Researcher: One leucine on a target helix touches five residues of our starting design. The target is a lipid/polyisoprenoid-binding YceI-like domain-containing protein from Dinoroseobacter, and the design is a 64-residue minibinder.

Target sequence: MHRRGFFLGALLWPLAGRAAPRPYRLGPGSTVAFTYRLSGIASGGQIPIRDADLRLDFATLGNSRVTVTMDATRARTTLPLADTAMKGPSVLDTARFPTITYASTAMRRTETGAEVLGDLRVRDVTAPVALTARFFRKPDRAPQDLAELVIELTGGLSRAAFGATGFADLVDDRIDLRILAEITRQG

Starting binder: MKITPEEFLQYMIEKAEKAKEEGEFNKETMIEDFLKGLIKLIKDEGLSSEDANELQERFLKVLN

Folding the sequences together gives this model.
């Protein structure tokens, strides 16, 4: 029976070199979807991702940093007139503010993924938005393989918090978010 | 008084064109007015999503 100091070795091992973020690339199947209510009718849309900088440490999530830039000028909804309205001066004002950006400020591990805090900029306003992330492996990957993952993030925001108050009689203030991030480790 | 989807669309087109001629055109106001009427057609008359989108596309051509 071999009982040789593995307790002490395990403590030293984790402290010596586990916390290193790795760069990840966001795959083309990744989506930023939103849901709004138009006079009680739920409707949805998407905003294309322009670029992302993903530095993820799944051993120590608090070391991770995420920055995403979305192209607000190419935002789409399922209602053609809502597309036009959403980009107008009383909502996203994409002529003046063509991008929406998110920068993470903290991450905390949960049983199925993470809670993510970050600063969202819409229009000329930056405000905190929390996202709940769930981590999924791709079906063809070994359980411990972190080279490719799917992450679902959910959350919400207030339109008024960002000055996007147009059509307030028709469109509810709450916007629900659902993000699907397909990520691949670089290097 | 009921209005057909086509009558609604023609009313809104005429309203937008008159506003342009009189120098009173505002795109956001026209969109808001159209969506209010469209929602009534969906809720009260059962207008399908395909028909609702077609009406919107036709109105968009007038708005530029």
């Amino acid at each position: 029976m071999h009982r040789r100091g593995f307790f002490l070795g395990a403590l030293l091992w984790p402290l010596a070199g586990r916390a290193a973020p790795r760069p990840y690339r966001l795959g083309p199947g990744s989506t930023v979807a939103f849901t709004y209510r138009l006079s009680g009718i739920a409707s949805g849309g998407q905003i294309p991702i322009r670029d992302a900088d993903l530095r993820l440490d799944f051993a120590t999530l608090g070391n991770s940093r995420v920055t995403v830039t979305m192209d607000a000028t190419r935002a789409r909804t399922t209602l053609p007139l809502a597309d036009t309205a959403m980009k107008g001066p009383s909502v996203l004002d994409t002529a003046r503010f063509p991008t929406i950006t998110y920068a993470s400020t903290a991450m905390r591990r949960t049983e199925t993924g993470a809670e993510v805090l970050g600063d969202l900029r819409v229009r000329d306003v930056t405000a905190p938005v929390a996202l709940t992330a769930r981590f999924f492996r791709k079906p063809d990957r070994a359980p411990q393989d972190l080279a490719e993952l799917v992450i679902e993030l959910t959350g919400g925001l207030s339109r008024a918090a960002f000055g996007a108050t147009g059509f307030a009689d028709l469109v509810d203030d709450r916007i629900d978010l659902r993000i699907l991030a397909e990520i691949t480790r670089q290097g | 008084m009921k209005i057909t989807p086509e009558e609604f669309l023609q009313y809104m087109i005429e309203k937008a064109e008159k506003a342009k001629e009189e120098g009173e055109f505002n795109k956001e106001t026209m969109i808001e007015d159209f969506l209010k009427g469209l929602i009534k057609l969906i809720k009260d008359e059962g207008l399908s999503s395909e028909d609702a989108n077609e009406l919107q596309e036709r109105f968009l051509k007038v708005l530029n």

How do they meet?

Modeller: That leucine is the target's Leu81, and the binder's second and third helices both lie against it. Every structure and outcome here comes from computation and would need checking by experiment. Each round mutates the incumbent, the best binder so far, and is judged against it.

Researcher: What happens with proline in place of Ile31 and aspartate in place of Glu32, both in helix 2?

Modeller: The pair ranks far lower. Ile31 rests against target Leu81, Thr84 and Phe167, and Glu32 also meets Phe167, but the variant cannot be placed reliably. Proline may disrupt the helix, though this round cannot separate the two mutations.

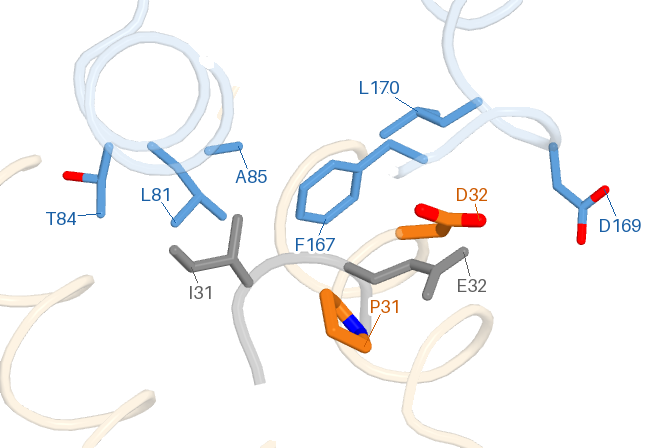
Proline in place of Ile31 and aspartate in place of Glu32 near target Leu81, Phe167 and Asp169, with old side chains gray, new ones orange and target residues blue. Here and below, any dashes link polar atoms that lie close in one sampled model; the text goes by what most predictions agree on, which may be fewer bonds.

Researcher: And aspartate in place of Glu57, in helix 3?

Modeller: It ranks about level, so the incumbent stays. Both acids touch target Pro80, suggesting that the extra length matters little.

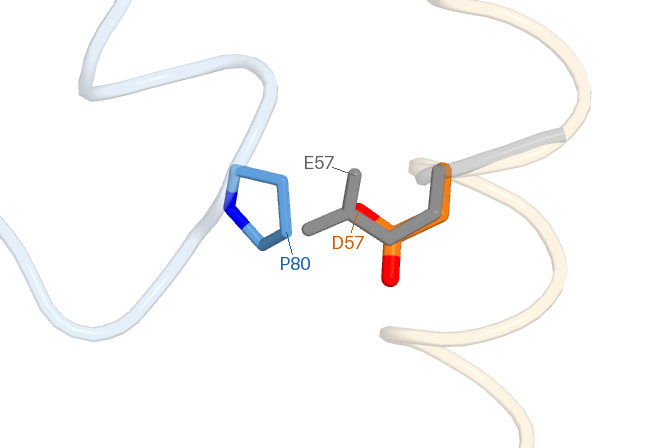
Aspartate in place of Glu57, beside target Pro80.

Researcher: Serine in place of Asn53, a turn earlier?

Modeller: That is predicted to diminish binding. Asparagine sits against target Pro80, whereas serine only grazes it, probably because it is too short.

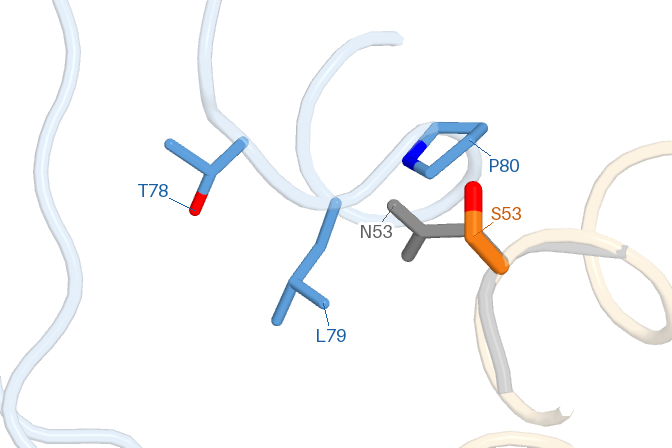
Serine in place of Asn53, near target Thr78, Leu79 and Pro80.

Researcher: Back in helix 2, what about glutamine in place of Ile39?

Modeller: It ranks lower. Isoleucine fits against Leu38 and Ser39 of the target. Glutamine hardly engages either, and binder Lys43 loses its hydrogen bond to the Ser39 backbone. A nonpolar side chain seems to steady this end of the interface.

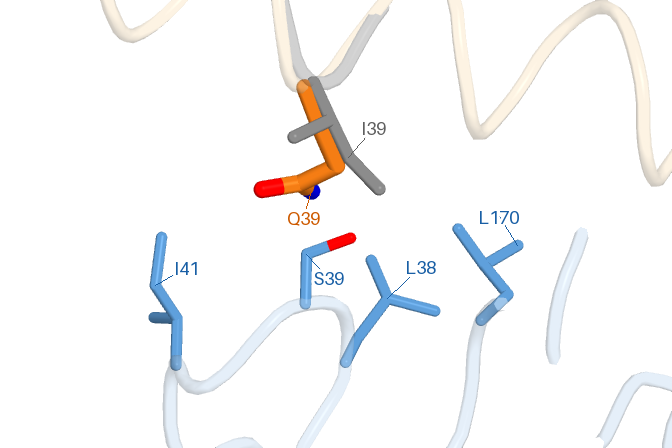
Glutamine in place of Ile39, near target Leu38, Ser39 and Ile41.

Researcher: Proline in place of Glu32?

Modeller: Predicted binding is much worse. Proline keeps the contact with target Phe167, and binder Lys36 gains a salt bridge to target Asp169. However, binder Glu28 loses its hold on Phe167 and the target's Ser90 backbone. Proline lacks the amide hydrogen that a helix uses, so distortion is a plausible cause.

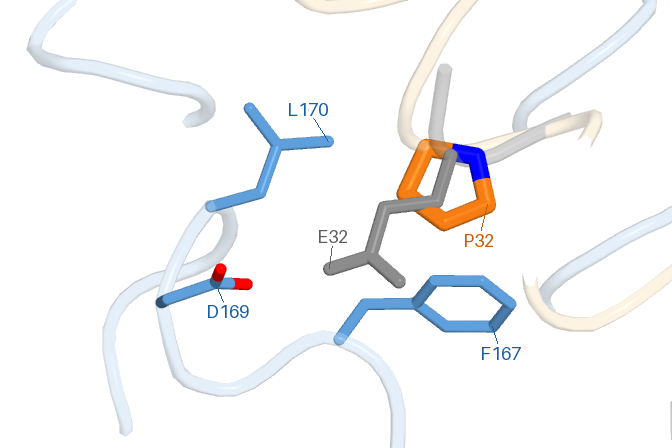
Proline in place of Glu32, near target Phe167 and Asp169.

Researcher: How does serine in place of Ile31 fare?

Modeller: It ranks far lower, with no dependable binding position. A small polar side chain presumably cannot cover the largely nonpolar patch that isoleucine occupies between target Leu81, Thr84 and Phe167.

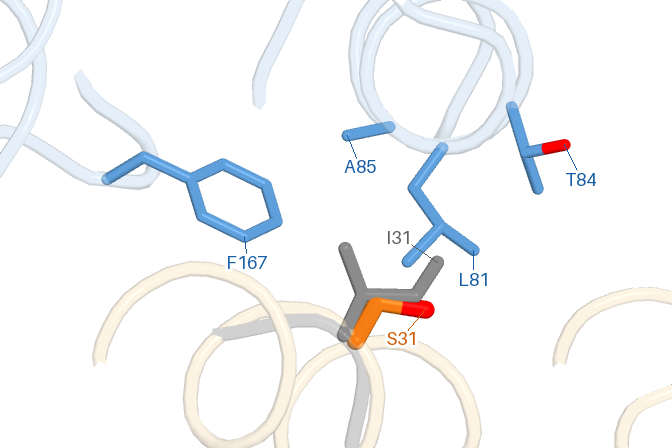
Serine in place of Ile31, overlaid on the incumbent's pose near target Leu81, Thr84 and Phe167.

Researcher: Aspartate in place of Glu28, early in helix 2?

Modeller: The ranking hardly moves, and glutamate stays. Glutamate hydrogen-bonds to both the side chain and backbone of target Ser90 and touches Pro89 and Phe167. Aspartate keeps only the side-chain bond and the Phe167 contact, which apparently suffice.

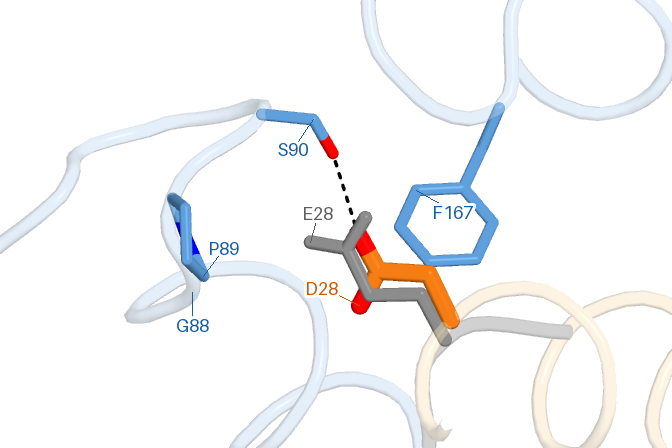
Aspartate in place of Glu28, near target Pro89, Ser90 and Phe167.

Researcher: Threonine in place of Phe34, midway along that helix?

Modeller: This is predicted to boost binding and becomes the incumbent. Both residues lie against target Leu81, so the contacts do not explain the gain. Perhaps the smaller side chain eases crowding there.

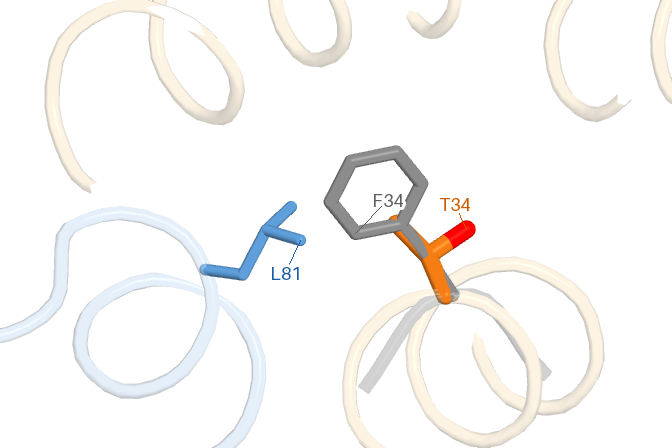
Threonine in place of Phe34, beside target Leu81.

Researcher: What about glutamate in place of Ile31?

Modeller: It ranks far lower than the new incumbent. The isoleucine's contacts with target Leu81, Thr84 and Phe167 give way to an uncertain placement. Burying a charge against that patch is likely to be costly.

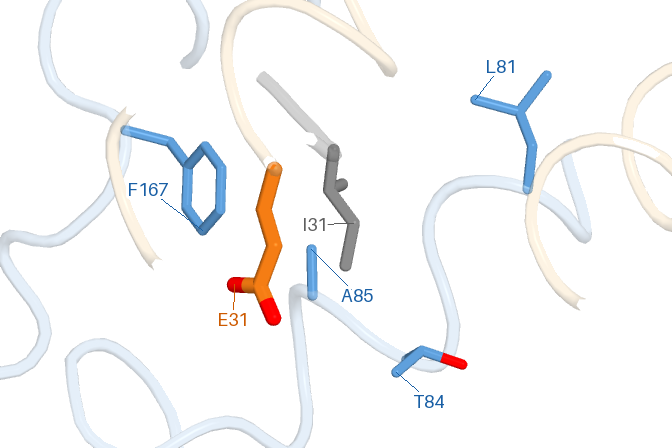
Glutamate in place of Ile31, near target Leu81, Thr84 and Phe167.

Researcher: Tyrosine in place of Lys36, also in helix 2?

Modeller: The variant is predicted to bind worse. Lysine only brushes target Leu170, while tyrosine makes fuller contact, so packing does not account for the loss. Removing a positive charge near target Asp169 might.

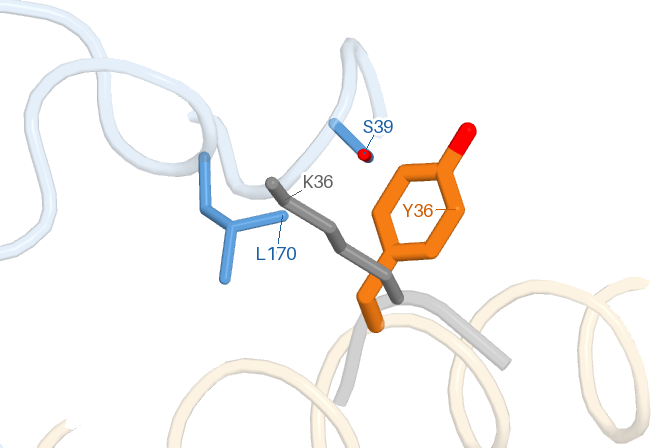
Tyrosine in place of Lys36, near target Ser39 and Leu170.

Researcher: On the same helix, serine in place of Glu32 together with valine in place of Ile42?

Modeller: The pair ranks higher, and both mutations join Thr34 in the incumbent. Serine keeps the contact with target Phe167 while removing a negative charge beside target Asp169. Binder Lys36 gains a salt bridge to that aspartate, although binder Leu35 loses touch with target Leu170. Neither residue at position 42 has a lasting target contact. Relief of repulsion is a reasonable explanation, but neither mutation appears alone to take the credit.

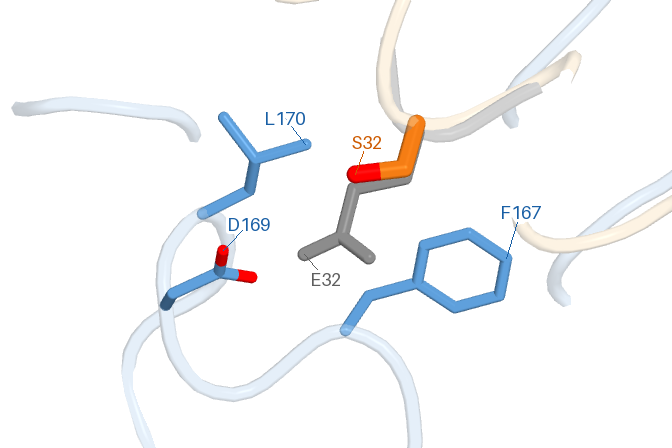
Serine in place of Glu32, near target Phe167, Asp169 and Leu170.

Researcher: Aspartate in place of Glu28 again, now with leucine in place of Ser49 in helix 3?

Modeller: Predicted binding is essentially unchanged, and neither is kept. Aspartate again holds target Ser90 and Phe167 without the backbone bond, and position 49 has no consistent partner either way. Elsewhere, binder Leu35 regains target Leu170, while binder Ile31 loses target Thr84.

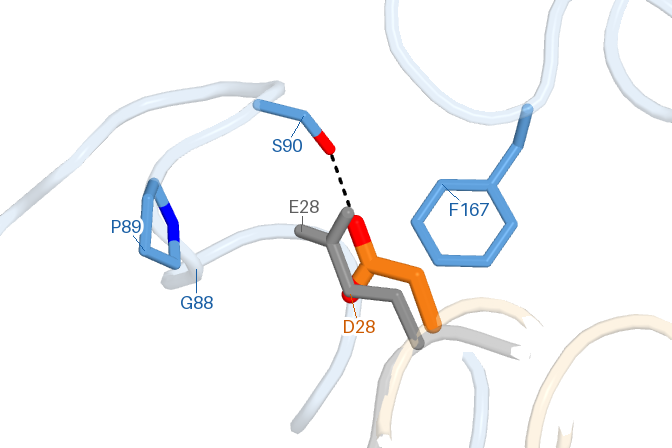
Aspartate in place of Glu28, near target Ser90 and Phe167.

Researcher: Aspartate in place of Ser32, plus glutamate in place of Ile39?

Modeller: Together they are predicted to diminish binding sharply. Aspartate still touches target Phe167 but puts a negative charge back beside Asp169. Glutamate keeps target Ser39 but loses Leu38, and binder Lys43 lets go of target Ser39 and Ile41. Repulsion and lost packing could both contribute.

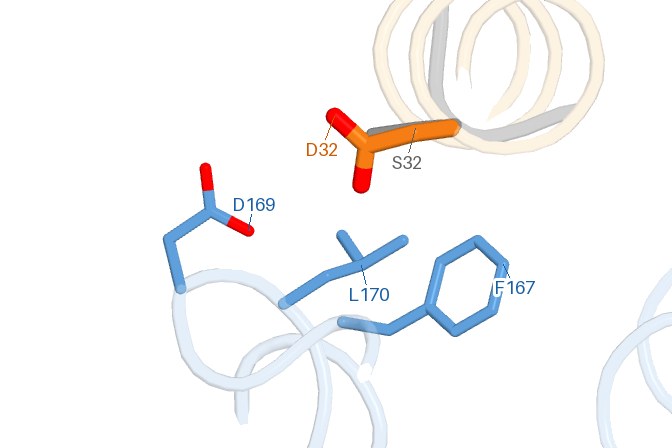
Aspartate in place of Ser32, near target Phe167 and Asp169.

Researcher: Histidine in place of Lys27 and phenylalanine in place of Glu28, early in helix 2?

Modeller: That combination ranks far lower and yields no trustworthy arrangement. Lys27 only skims target Thr84, whereas Glu28 makes hydrogen bonds to target Ser90 that a phenyl ring cannot. Losing those may be the problem, but histidine's share is unknown.

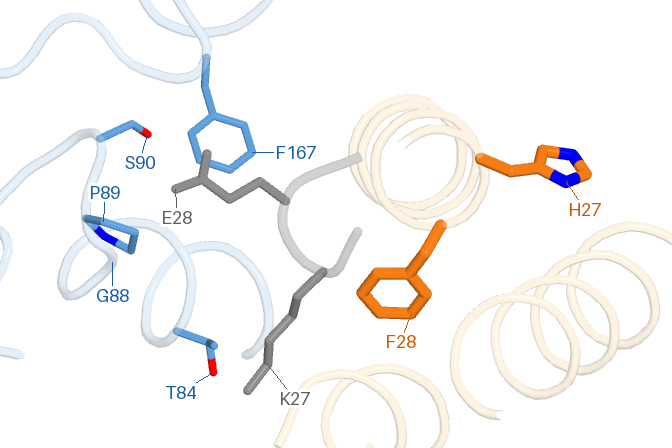
Histidine in place of Lys27 and phenylalanine in place of Glu28, overlaid on the incumbent's pose near target Thr84, Ser90 and Phe167.

Researcher: Valine in place of Asn53?

Modeller: It roughly ties with the incumbent, which stays. Valine gives up the hydrogen bond that asparagine now makes to the target's Thr78 backbone, but remains against Pro80. Given the serine result, enough bulk to reach that proline seems to be what counts.

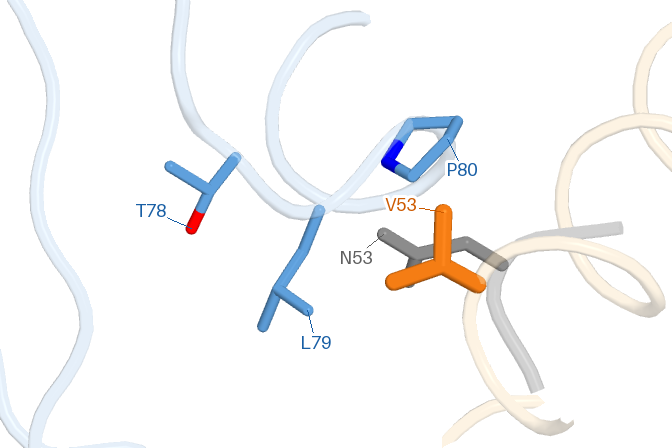
Valine in place of Asn53, near target Thr78 and Pro80.

Researcher: Glutamate in place of Gln56, in helix 3?

Modeller: This ranks lower. Both residues contact target Pro80 and Leu81 and hydrogen-bond to the Leu81 backbone, so the contacts leave the drop unexplained. A charge may cost more than a neutral amide to shield from water.

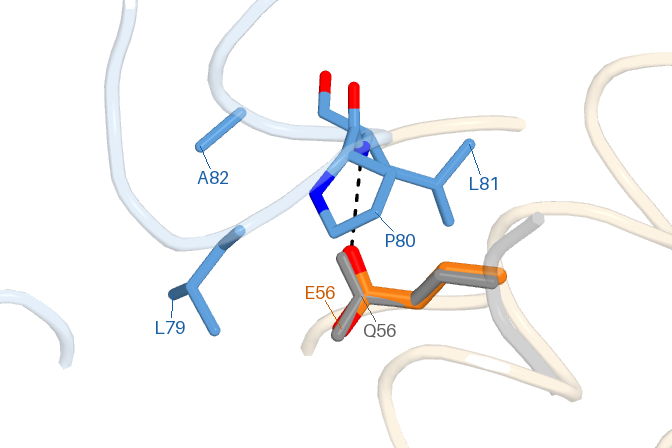
Glutamate in place of Gln56, near target Pro80 and Leu81.

Researcher: In helix 2, glycine in place of Lys27 with valine in place of Leu35?

Modeller: The pair is predicted to bind far worse. Glycine drops the faint contact with target Thr84, while valine keeps target Leu81 and adds Leu38 and Leu170, so the contacts offer no clear cause. Both new residues favor helices less than those they replace, which may destabilize helix 2.

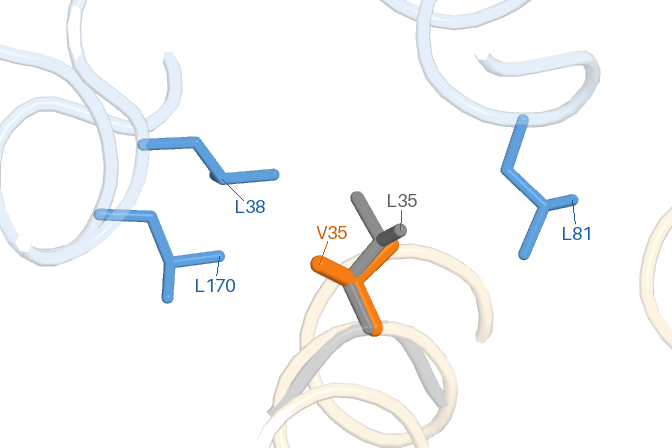
Valine in place of Leu35, near target Leu38, Leu81 and Leu170.

Researcher: Which design is best overall?

Modeller: The one with serine in place of Glu32, threonine in place of Phe34 and valine in place of Ile42. It ranks higher than the start, and its interface is predicted with confidence.

Final binder: MKITPEEFLQYMIEKAEKAKEEGEFNKETMISDTLKGLIKLVKDEGLSSEDANELQERFLKVLN

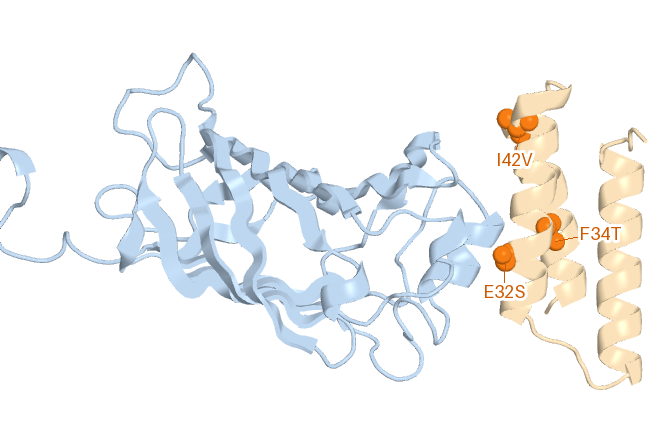
The final complex, with the target pale blue, the binder pale orange and side chains that differ from the start as orange spheres.

Researcher: So what does this target want from a binder?

Modeller: The predictions favor nonpolar cover for target Leu81, supplied by binder Ile31, Leu35, Phe59 and Leu60, with threonine preferred to phenylalanine at position 34. Ile31 also reaches target Phe167, and a second isoleucine, Ile39, suits target Leu38.

Around that core, they favor an acid at binder position 28 to hydrogen-bond with target Ser90, and neutral Ser32 with positive Lys36 near target Asp169, bearing in mind that Ser32 comes paired with Val42. Against target Pro80, they prefer neutral glutamine at 56 and something the size of asparagine or valine at 53. They argue against polar or charged side chains at 31 and 39, an acid at 56 and probably at 32, and proline within helix 2.